The target is a PII-like signaling protein from Paraburkholderia.

Target sequence: MMKGYQLTFYTEQNKRHGHQTVVECLLSIAKVVGIHGATVVAAAEGVGHAGARHAARFFELADQPFQVIFAVTEGEAEALLEAVRAGNVPVFYTRCPIEFGLLGEHADTKHPVRR

Starting nanobody, numbered sequentially along the chain: QWQLVESGGGLVQAGGSLRLSCTASGFSFGILLLGWYRQTAGNEREWVAWIFSSGKAFYADSVKGRFTISRDNAKNTVYLQMNSLKPEDTAVYYCAAVRFGPSGGYLIAYWGQGTPVTVSS

In silico complex, binder last:
Amino acid sequence: MMKGYQLTFYTEQNKRHGHQTVVECLLSIAKVVGIHGATVVAAAEGVGHAGARHAARFFELADQPFQVIFAVTEGEAEALLEAVRAGNVPVFYTRCPIEFGLLGEHADTKHPVRR
Amino acid sequence: QWQLVESGGGLVQAGGSLRLSCTASGFSFGILLLGWYRQTAGNEREWVAWIFSSGKAFYADSVKGRFTISRDNAKNTVYLQMNSLKPEDTAVYYCAAVRFGPSGGYLIAYWGQGTPVTVSS
Repeated sequence: MMKGYQLTFYTEQNKRHGHQTVVECLLSIAKVVGIHGATVVAAAEGVGHAGARHAARFFELADQPFQVIFAVTEGEAEALLEAVRAGNVPVFYTRCPIEFGLLGEHADTKHPVRR
Repeated sequence: QWQLVESGGGLVQAGGSLRLSCTASGFSFGILLLGWYRQTAGNEREWVAWIFSSGKAFYADSVKGRFTISRDNAKNTVYLQMNSLKPEDTAVYYCAAVRFGPSGGYLIAYWGQGTPVTVSS
């Protein structure tokens, strides 16, 4: 069992930062700072921090809300947020304290296996 | 023409200090981070420290309080001050740089050739 944070980044399927989507940028940055596990979730509907409403099922041209979710230690959370900031990736996020870990027998608990 | 050159490695007794330097040349785009990694024989390369373009520094738990990363932007040089060295710190130390590609959003990593550090008991 480890203590840390759930970091959730709120974006949209086709929102871009340079030649990549924000989702692709977040995953690339996470990899650089040694974070290997992420969950990408498509939401059916959401309202962005700028107040825009997005709904996937009614508009083929509407941009679908996405969340990129990480379970990380405090140090990893700080590094990921700093890297996203340094990359000028405009994205809304939340940080929630959590306990997390792998269930079942595990021989190596000190390395960065939280994949 | 993108190059990272490390220096400052050597043999030192436990409890001693070394300062590693890494000079970057040929870089013309923004650098996301500069960092140090180390590798012992038969093991994967291990992260040691990062310094971001903001100046904020991060350290592996095994080196916190003993190692300090810093940068000199005028000289395009990053330093690793290693104090209170232990035999476990014996490794080849690599400088790394991560930058955005020409169009942004795309990350590229560069590595130096490494500088060996040996800490004797």

All structures and binding effects here are computed predictions, not measurements.

Leu107His, in the binder's CDR3, brings a large predicted decline in affinity from the starting design. Leu107 rests against Ser28, Ile29 and Val32 on a target helix, whereas the histidine variant cannot be placed reliably. A polar ring probably suits this largely hydrophobic patch poorly.

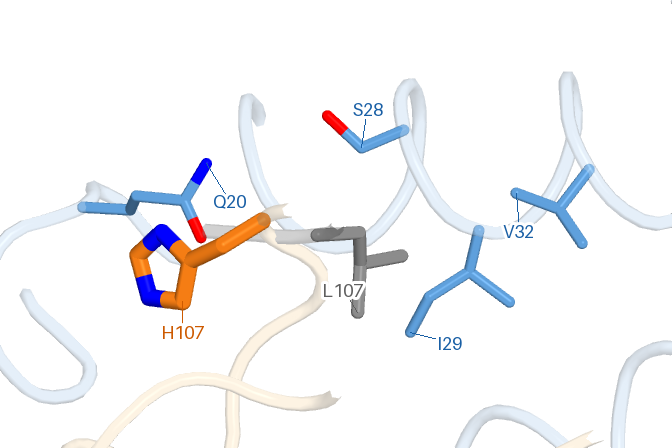
Leu107His is shown with the old side chain in gray, the new one in orange, and target Gln20, Ser28, Ile29 and Val32 in blue. In every panel, a dashed line is a polar contact in that particular model; the text goes by what most predictions agree on, which may be fewer bonds.

It seems that Leu107Tyr, placed in the starting design, is unfavorable to predicted binding. Leucine's fit against target Ser28, Ile29 and Val32 gives way to an uncertain binding mode, perhaps because tyrosine is too long and flat for the site.

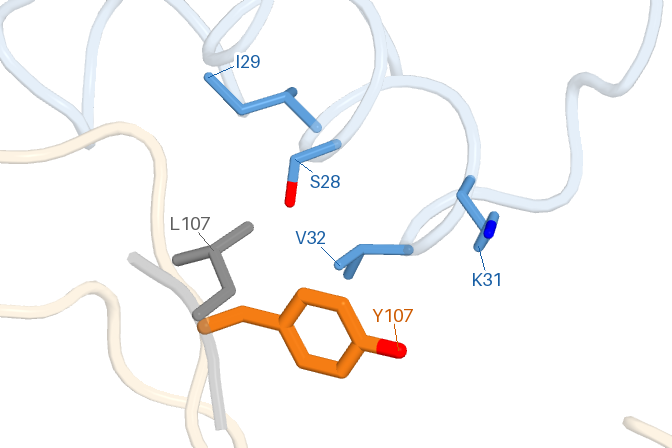
Leu107Tyr is shown with target Ser28, Ile29, Lys31 and Val32.

For the Ala109Gln variant, modelled binding is stronger than that of the starting design, and it becomes the running best. Neither side chain at this CDR3 position keeps a lasting contact with the target, but binder Gly104 gains a backbone-to-backbone hydrogen bond with target His19. The benefit may therefore come through the way the loop sits.

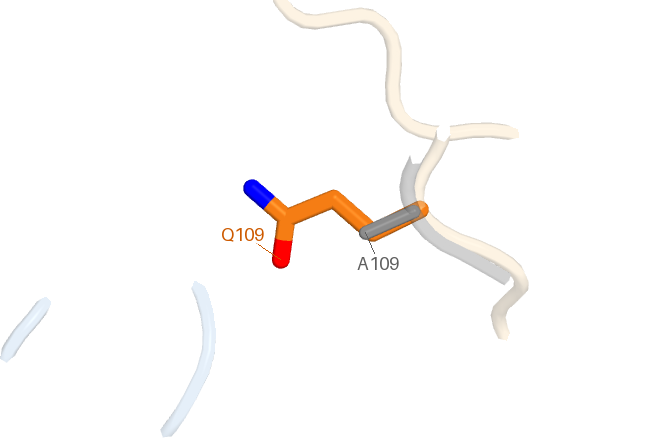
Ala109Gln is shown with no target residue near enough to draw.

Leu107Tyr, now in the binder carrying Gln109, is expected to lower affinity sharply. Leucine still covers target Ser28, Ile29 and Val32 in the running best, and with tyrosine no dependable complex emerges. Gln109 does not appear to make the ring any easier to accommodate.

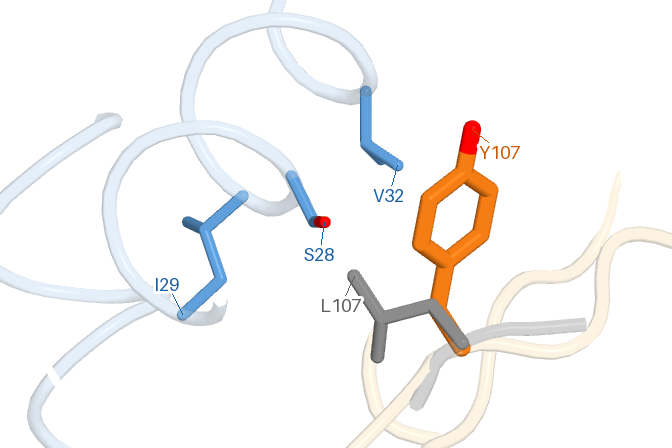
Leu107Tyr is shown beside target Ser28, Ile29 and Val32.

With Tyr106Glu installed, the nanobody is predicted to be a roughly equivalent binder, and the swap is not kept. In CDR3, Tyr106 lies against His19 and Gln20 of a target loop. Glutamate replaces that packing with a backbone hydrogen bond to Gln20, while binder Gly104 loses its bond to His19. These gains and losses may about cancel.

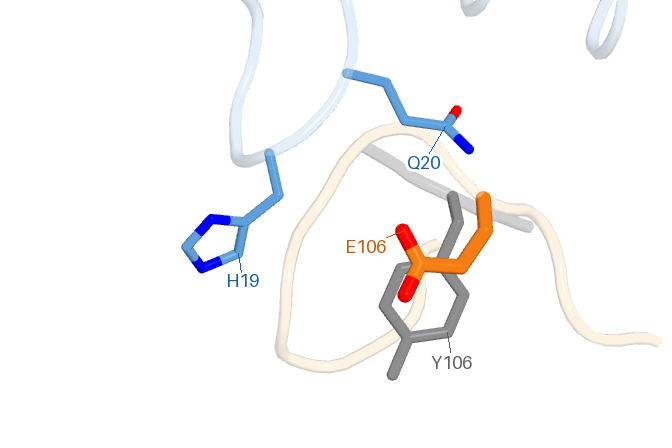
Tyr106Glu is shown with target His19 and Gln20.

The Phe52Gln variant looks, in prediction, like a much worse binder than the running best. Phe52 in CDR2 sets its ring against target Glu82 and Ala83, and the glutamine variant finds no convincing placement. A flexible amide is probably a poor substitute for that broad nonpolar face.

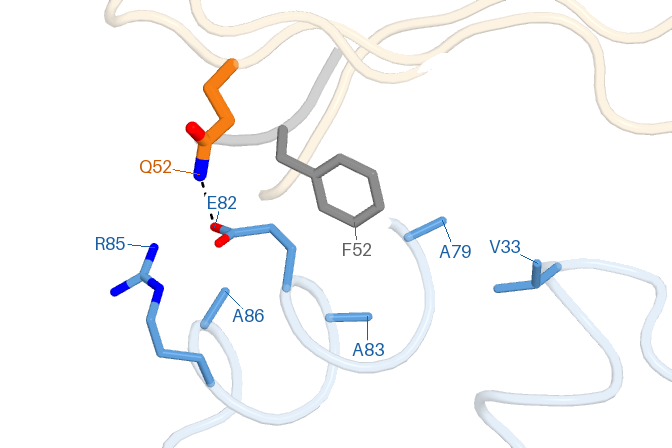
Phe52Gln is shown with target residues including Ala79, Glu82 and Ala83.

Phe58Leu gives a steep decline in computed affinity from the running best. Phe58, also in CDR2, spans target Glu78, Ala79 and Glu82. Leucine keeps Glu78 and Ala79 but no longer reaches Glu82, while binder Trp50 picks up a contact with Ala79. Hydrophobicity alone seems insufficient without the ring's reach and shape.

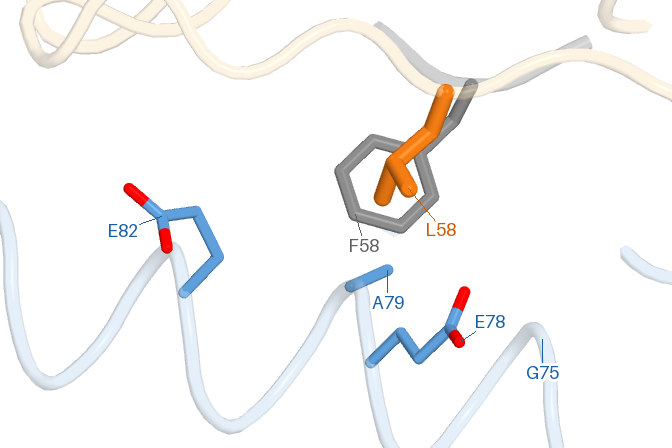
Phe58Leu is shown with target Gly75, Glu78, Ala79 and Glu82.

Phe58Gln, when placed in the running best, appears highly unfavorable to modelled binding. With the ring gone from target Glu78, Ala79 and Glu82, the binder's position becomes uncertain. Although this stretch is acidic, its alanine and the carbon stems of its glutamates offer nonpolar surface, which glutamine would cover poorly.

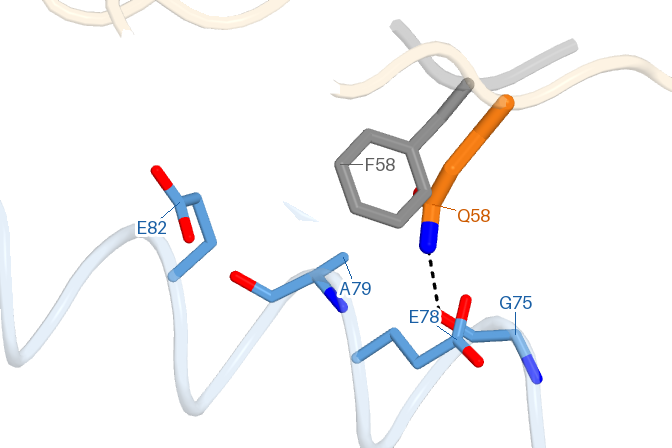
Phe58Gln is shown beside target Gly75, Glu78, Ala79 and Glu82.

For the Phe52Tyr variant, predicted binding is far weaker than that of the running best. Only a hydroxyl is added to the ring that meets target Glu82 and Ala83, yet no reliable arrangement results. There may be no room for that group, or no partner to make up for the water it would shed.

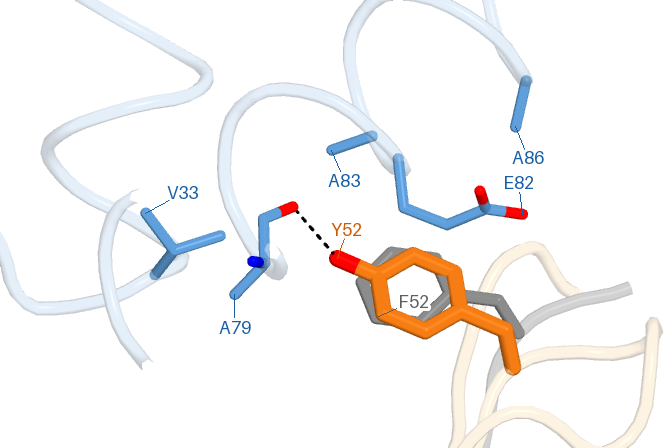
Phe52Tyr is shown with target Val33, Ala79, Glu82, Ala83 and Ala86.

Leu33His in the binder's CDR1 is expected to lower affinity greatly. Binder Leu33 only grazes target Val32 and Val33, but the histidine variant has no trustworthy docking position. Such light contacts do not explain the size of the loss, though the leucine might help support the binder's own loops.

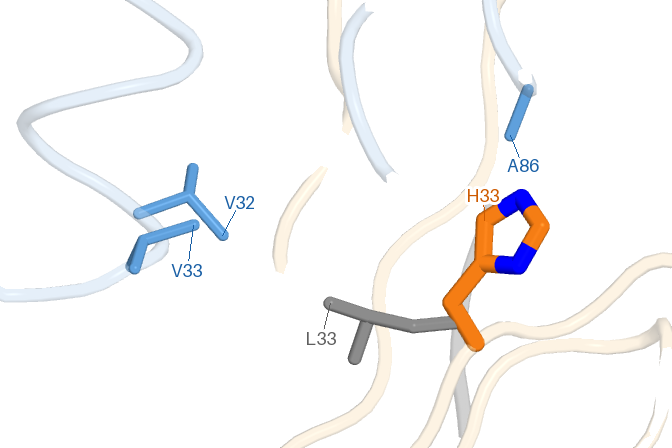
Binder Leu33His is shown with target Val32, Val33 and Ala86.

With Phe52Arg installed, the nanobody is predicted to be a far inferior binder. Arginine stays against target Glu82 and forms a salt bridge with it, but loses phenylalanine's contact with Ala83 and comes close to the like charge of target Arg85. The binder shifts, so that its Tyr37 hydrogen-bonds to the backbone of target Val32 and its Trp47 meets target Val33 and Gly75. Meanwhile binder Leu32 leaves Ala83, and binder Ser54 and Lys56 lose their hold on Glu82. The salt bridge apparently cannot pay for the disturbed fit.

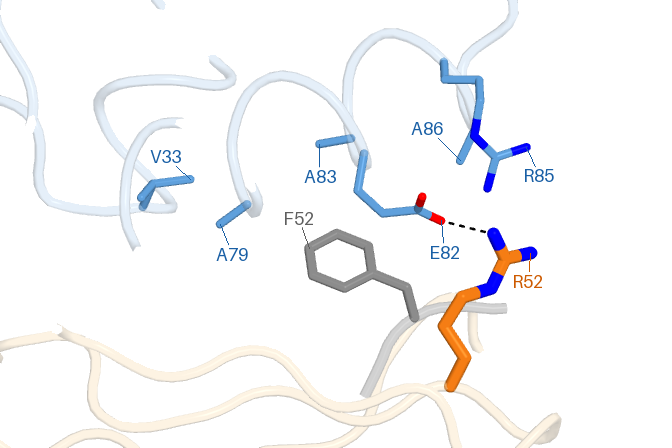
Phe52Arg is shown with target residues including Glu82, Ala83 and Arg85.

The Trp50Ile variant looks like a worse binder than the running best in the model. Trp50 in CDR2 leans on target Val33, whereas the smaller isoleucine only brushes Val33 and Ala79. Binder Tyr37 gains a hydrogen bond to the backbone of target Val32, and binder Lys56 forms a salt bridge with target Glu82 while nearing the positive Arg85. Binder Leu32, Gly104 and Leu107 lose their links to target Ala83, His19 and Ser28, respectively, which suggests that tryptophan's bulk helps seat the wider interface.

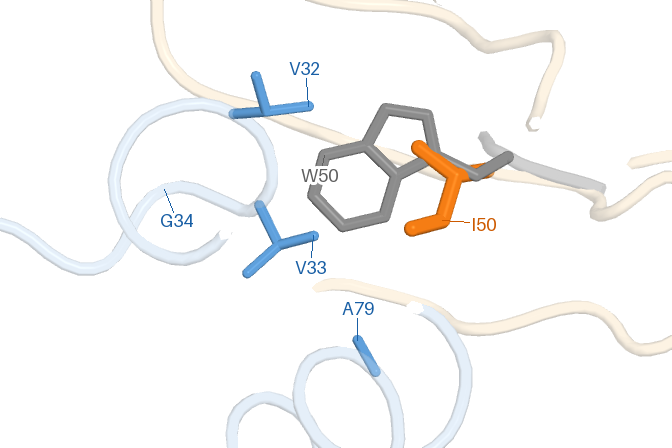
Trp50Ile is shown with target Val32, Val33, Gly34 and Ala79.

Leu107Val brings a decline in predicted affinity from the running best. Valine retains target Ser28 and Val32 but loses Ile29, and the bond from binder Gly104 to target His19 disappears. The side chain is still aliphatic, but being a carbon shorter, it probably underfills the site.

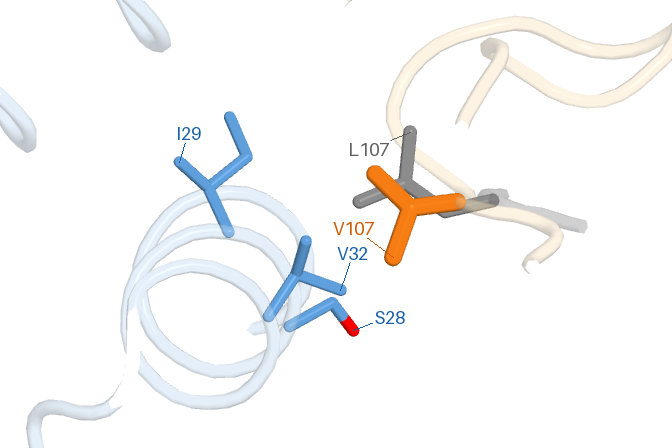
Leu107Val is shown with target Ser28, Ile29 and Val32.

It seems that Gly101Asp, placed in the running best, is favorable to computed binding, and it is carried forward with Gln109. Neither residue at this CDR3 position engages the target consistently, and binder Ser103 loses its packing against target His19. The contacts do not explain the gain, although replacing a flexible glycine could steady the loop.

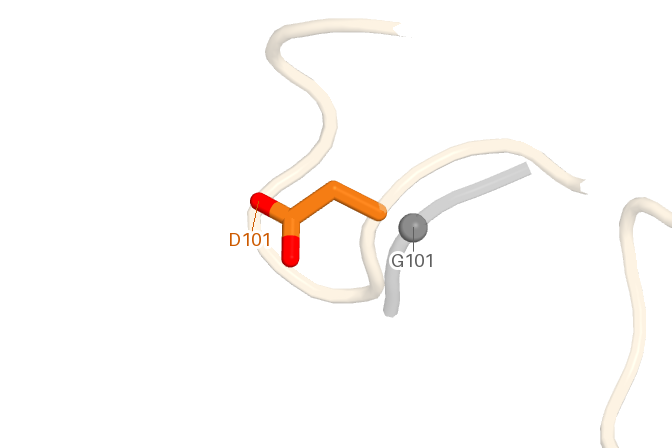
Gly101Asp is shown with no target residue within drawing range.

For the Ser103Pro variant, predicted binding is stronger than that of the running best, so this swap is kept too. Ser103 only skims target His19, and proline has no persistent target contact. Elsewhere in CDR3, Phe100 gains packing against target Ile29, and Tyr106 against target Gln20. Proline restricts the backbone and may favor a loop shape that presents those rings.

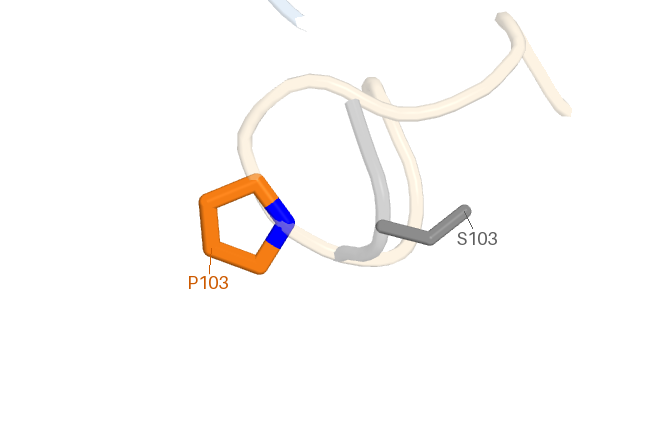
Ser103Pro is shown with the old binder laid onto the new pose and no target residue near enough to draw.

Leu107Pro in the binder is expected to lower affinity severely. Proline touches target Ser28, Ile29 and Val32, as leucine does. However, binder Leu32 parts from target Ala83, binder Phe100 from target Cys25, and binder Gly104 from target His19. Here the backbone restriction probably distorts the loop even though the local contacts survive.

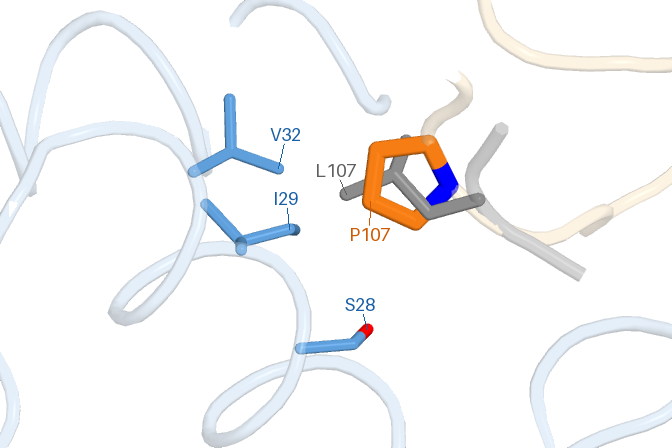
Leu107Pro is shown with target Ser28, Ile29 and Val32.

With Phe58Tyr installed, the nanobody is computed to be a much poorer binder. Phenylalanine's seat on target Glu78, Ala79 and Glu82 gives way to an ill-defined complex. As at binder position 52, the added hydroxyl may crowd a close fit or be costly to bury.

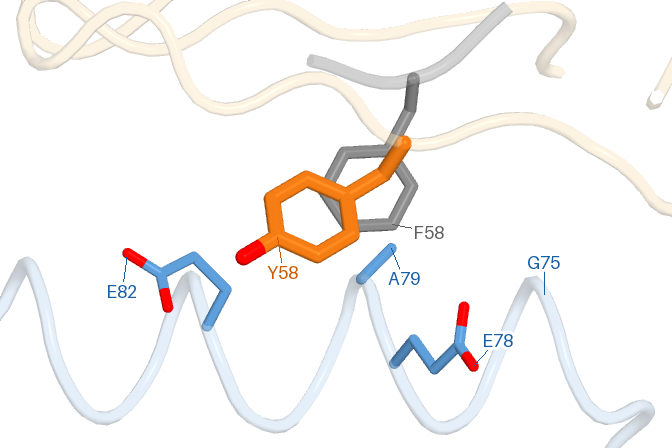
Phe58Tyr is shown with target Gly75, Glu78, Ala79 and Glu82.

The Leu107Tyr variant, now alongside Asp101, Pro103 and Gln109, looks like a far worse binder than the running best in prediction. Tyrosine keeps target Val32 but loses Ser28 and Ile29. Binder Pro103 gains a backbone hydrogen bond to target His19, but Gly104 loses its own, and binder Phe100 comes away from target Cys25 and Ile29. The larger ring seems to displace its neighbors as well as fitting poorly itself.

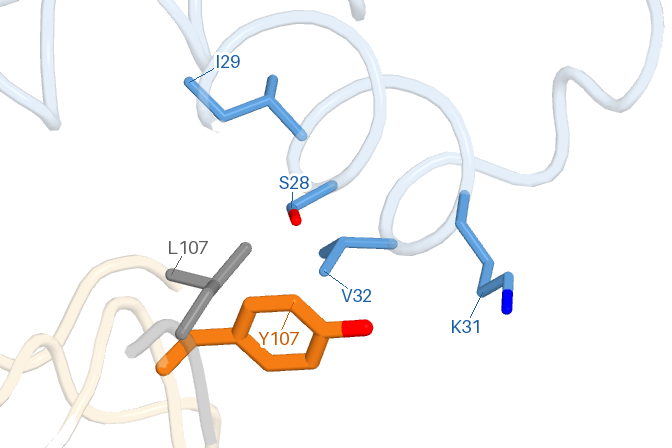
Leu107Tyr is shown beside target Ser28, Ile29, Lys31 and Val32.

The best design overall combines Gly101Asp, Ser103Pro and Ala109Gln. It is predicted to bind far better than the starting nanobody, with a confidently modelled interface.

Final sequence: QWQLVESGGGLVQAGGSLRLSCTASGFSFGILLLGWYRQTAGNEREWVAWIFSSGKAFYADSVKGRFTISRDNAKNTVYLQMNSLKPEDTAVYYCAAVRFDPPGGYLIQYWGQGTPVTVSS

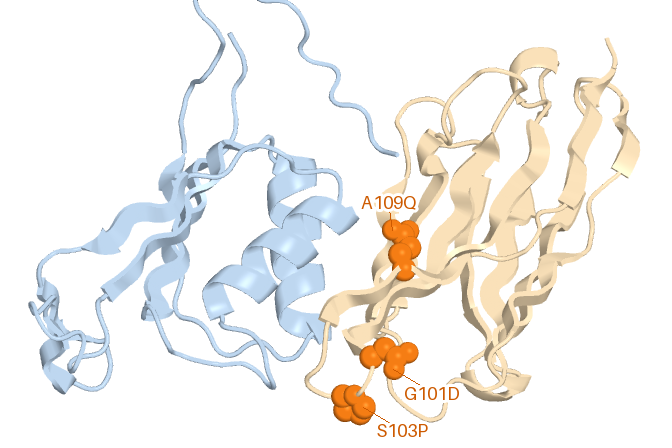
The whole final complex is shown with the target in pale blue, the binder in pale orange, and the side chains that differ from the start as orange spheres.

The predictions favor closely fitted nonpolar side chains against the target's helices. Along target Glu78 to Ala86, that means phenylalanine at binder positions 52 and 58, with binder Leu32 against Ala83 and Ala86 and the bulky Trp50 bridging target Val33 and Ala79. Polar contacts accompany this packing: binder Ser54 hydrogen-bonds to target Glu82 and Arg85, and binder Lys56 forms a salt bridge with target Glu78. Along target Cys25 to Val32, leucine is preferred at binder position 107, joined by Val98 and Phe100. Binder Gly104 and Tyr106 meet the target loop at His19 and Gln20, where position 106 also tolerates glutamate.

The predicted gains come from Asp101, Pro103 and Gln109, CDR3 residues that make no lasting target contact and may shape the loop. The predictions argue against shrinking binder Trp50, Phe58 or Leu107, putting histidine at binder position 33, or placing histidine, tyrosine or proline at 107. They also disfavor polar groups at 52 and 58, even a single hydroxyl or, at 52, a charge that gains a salt bridge.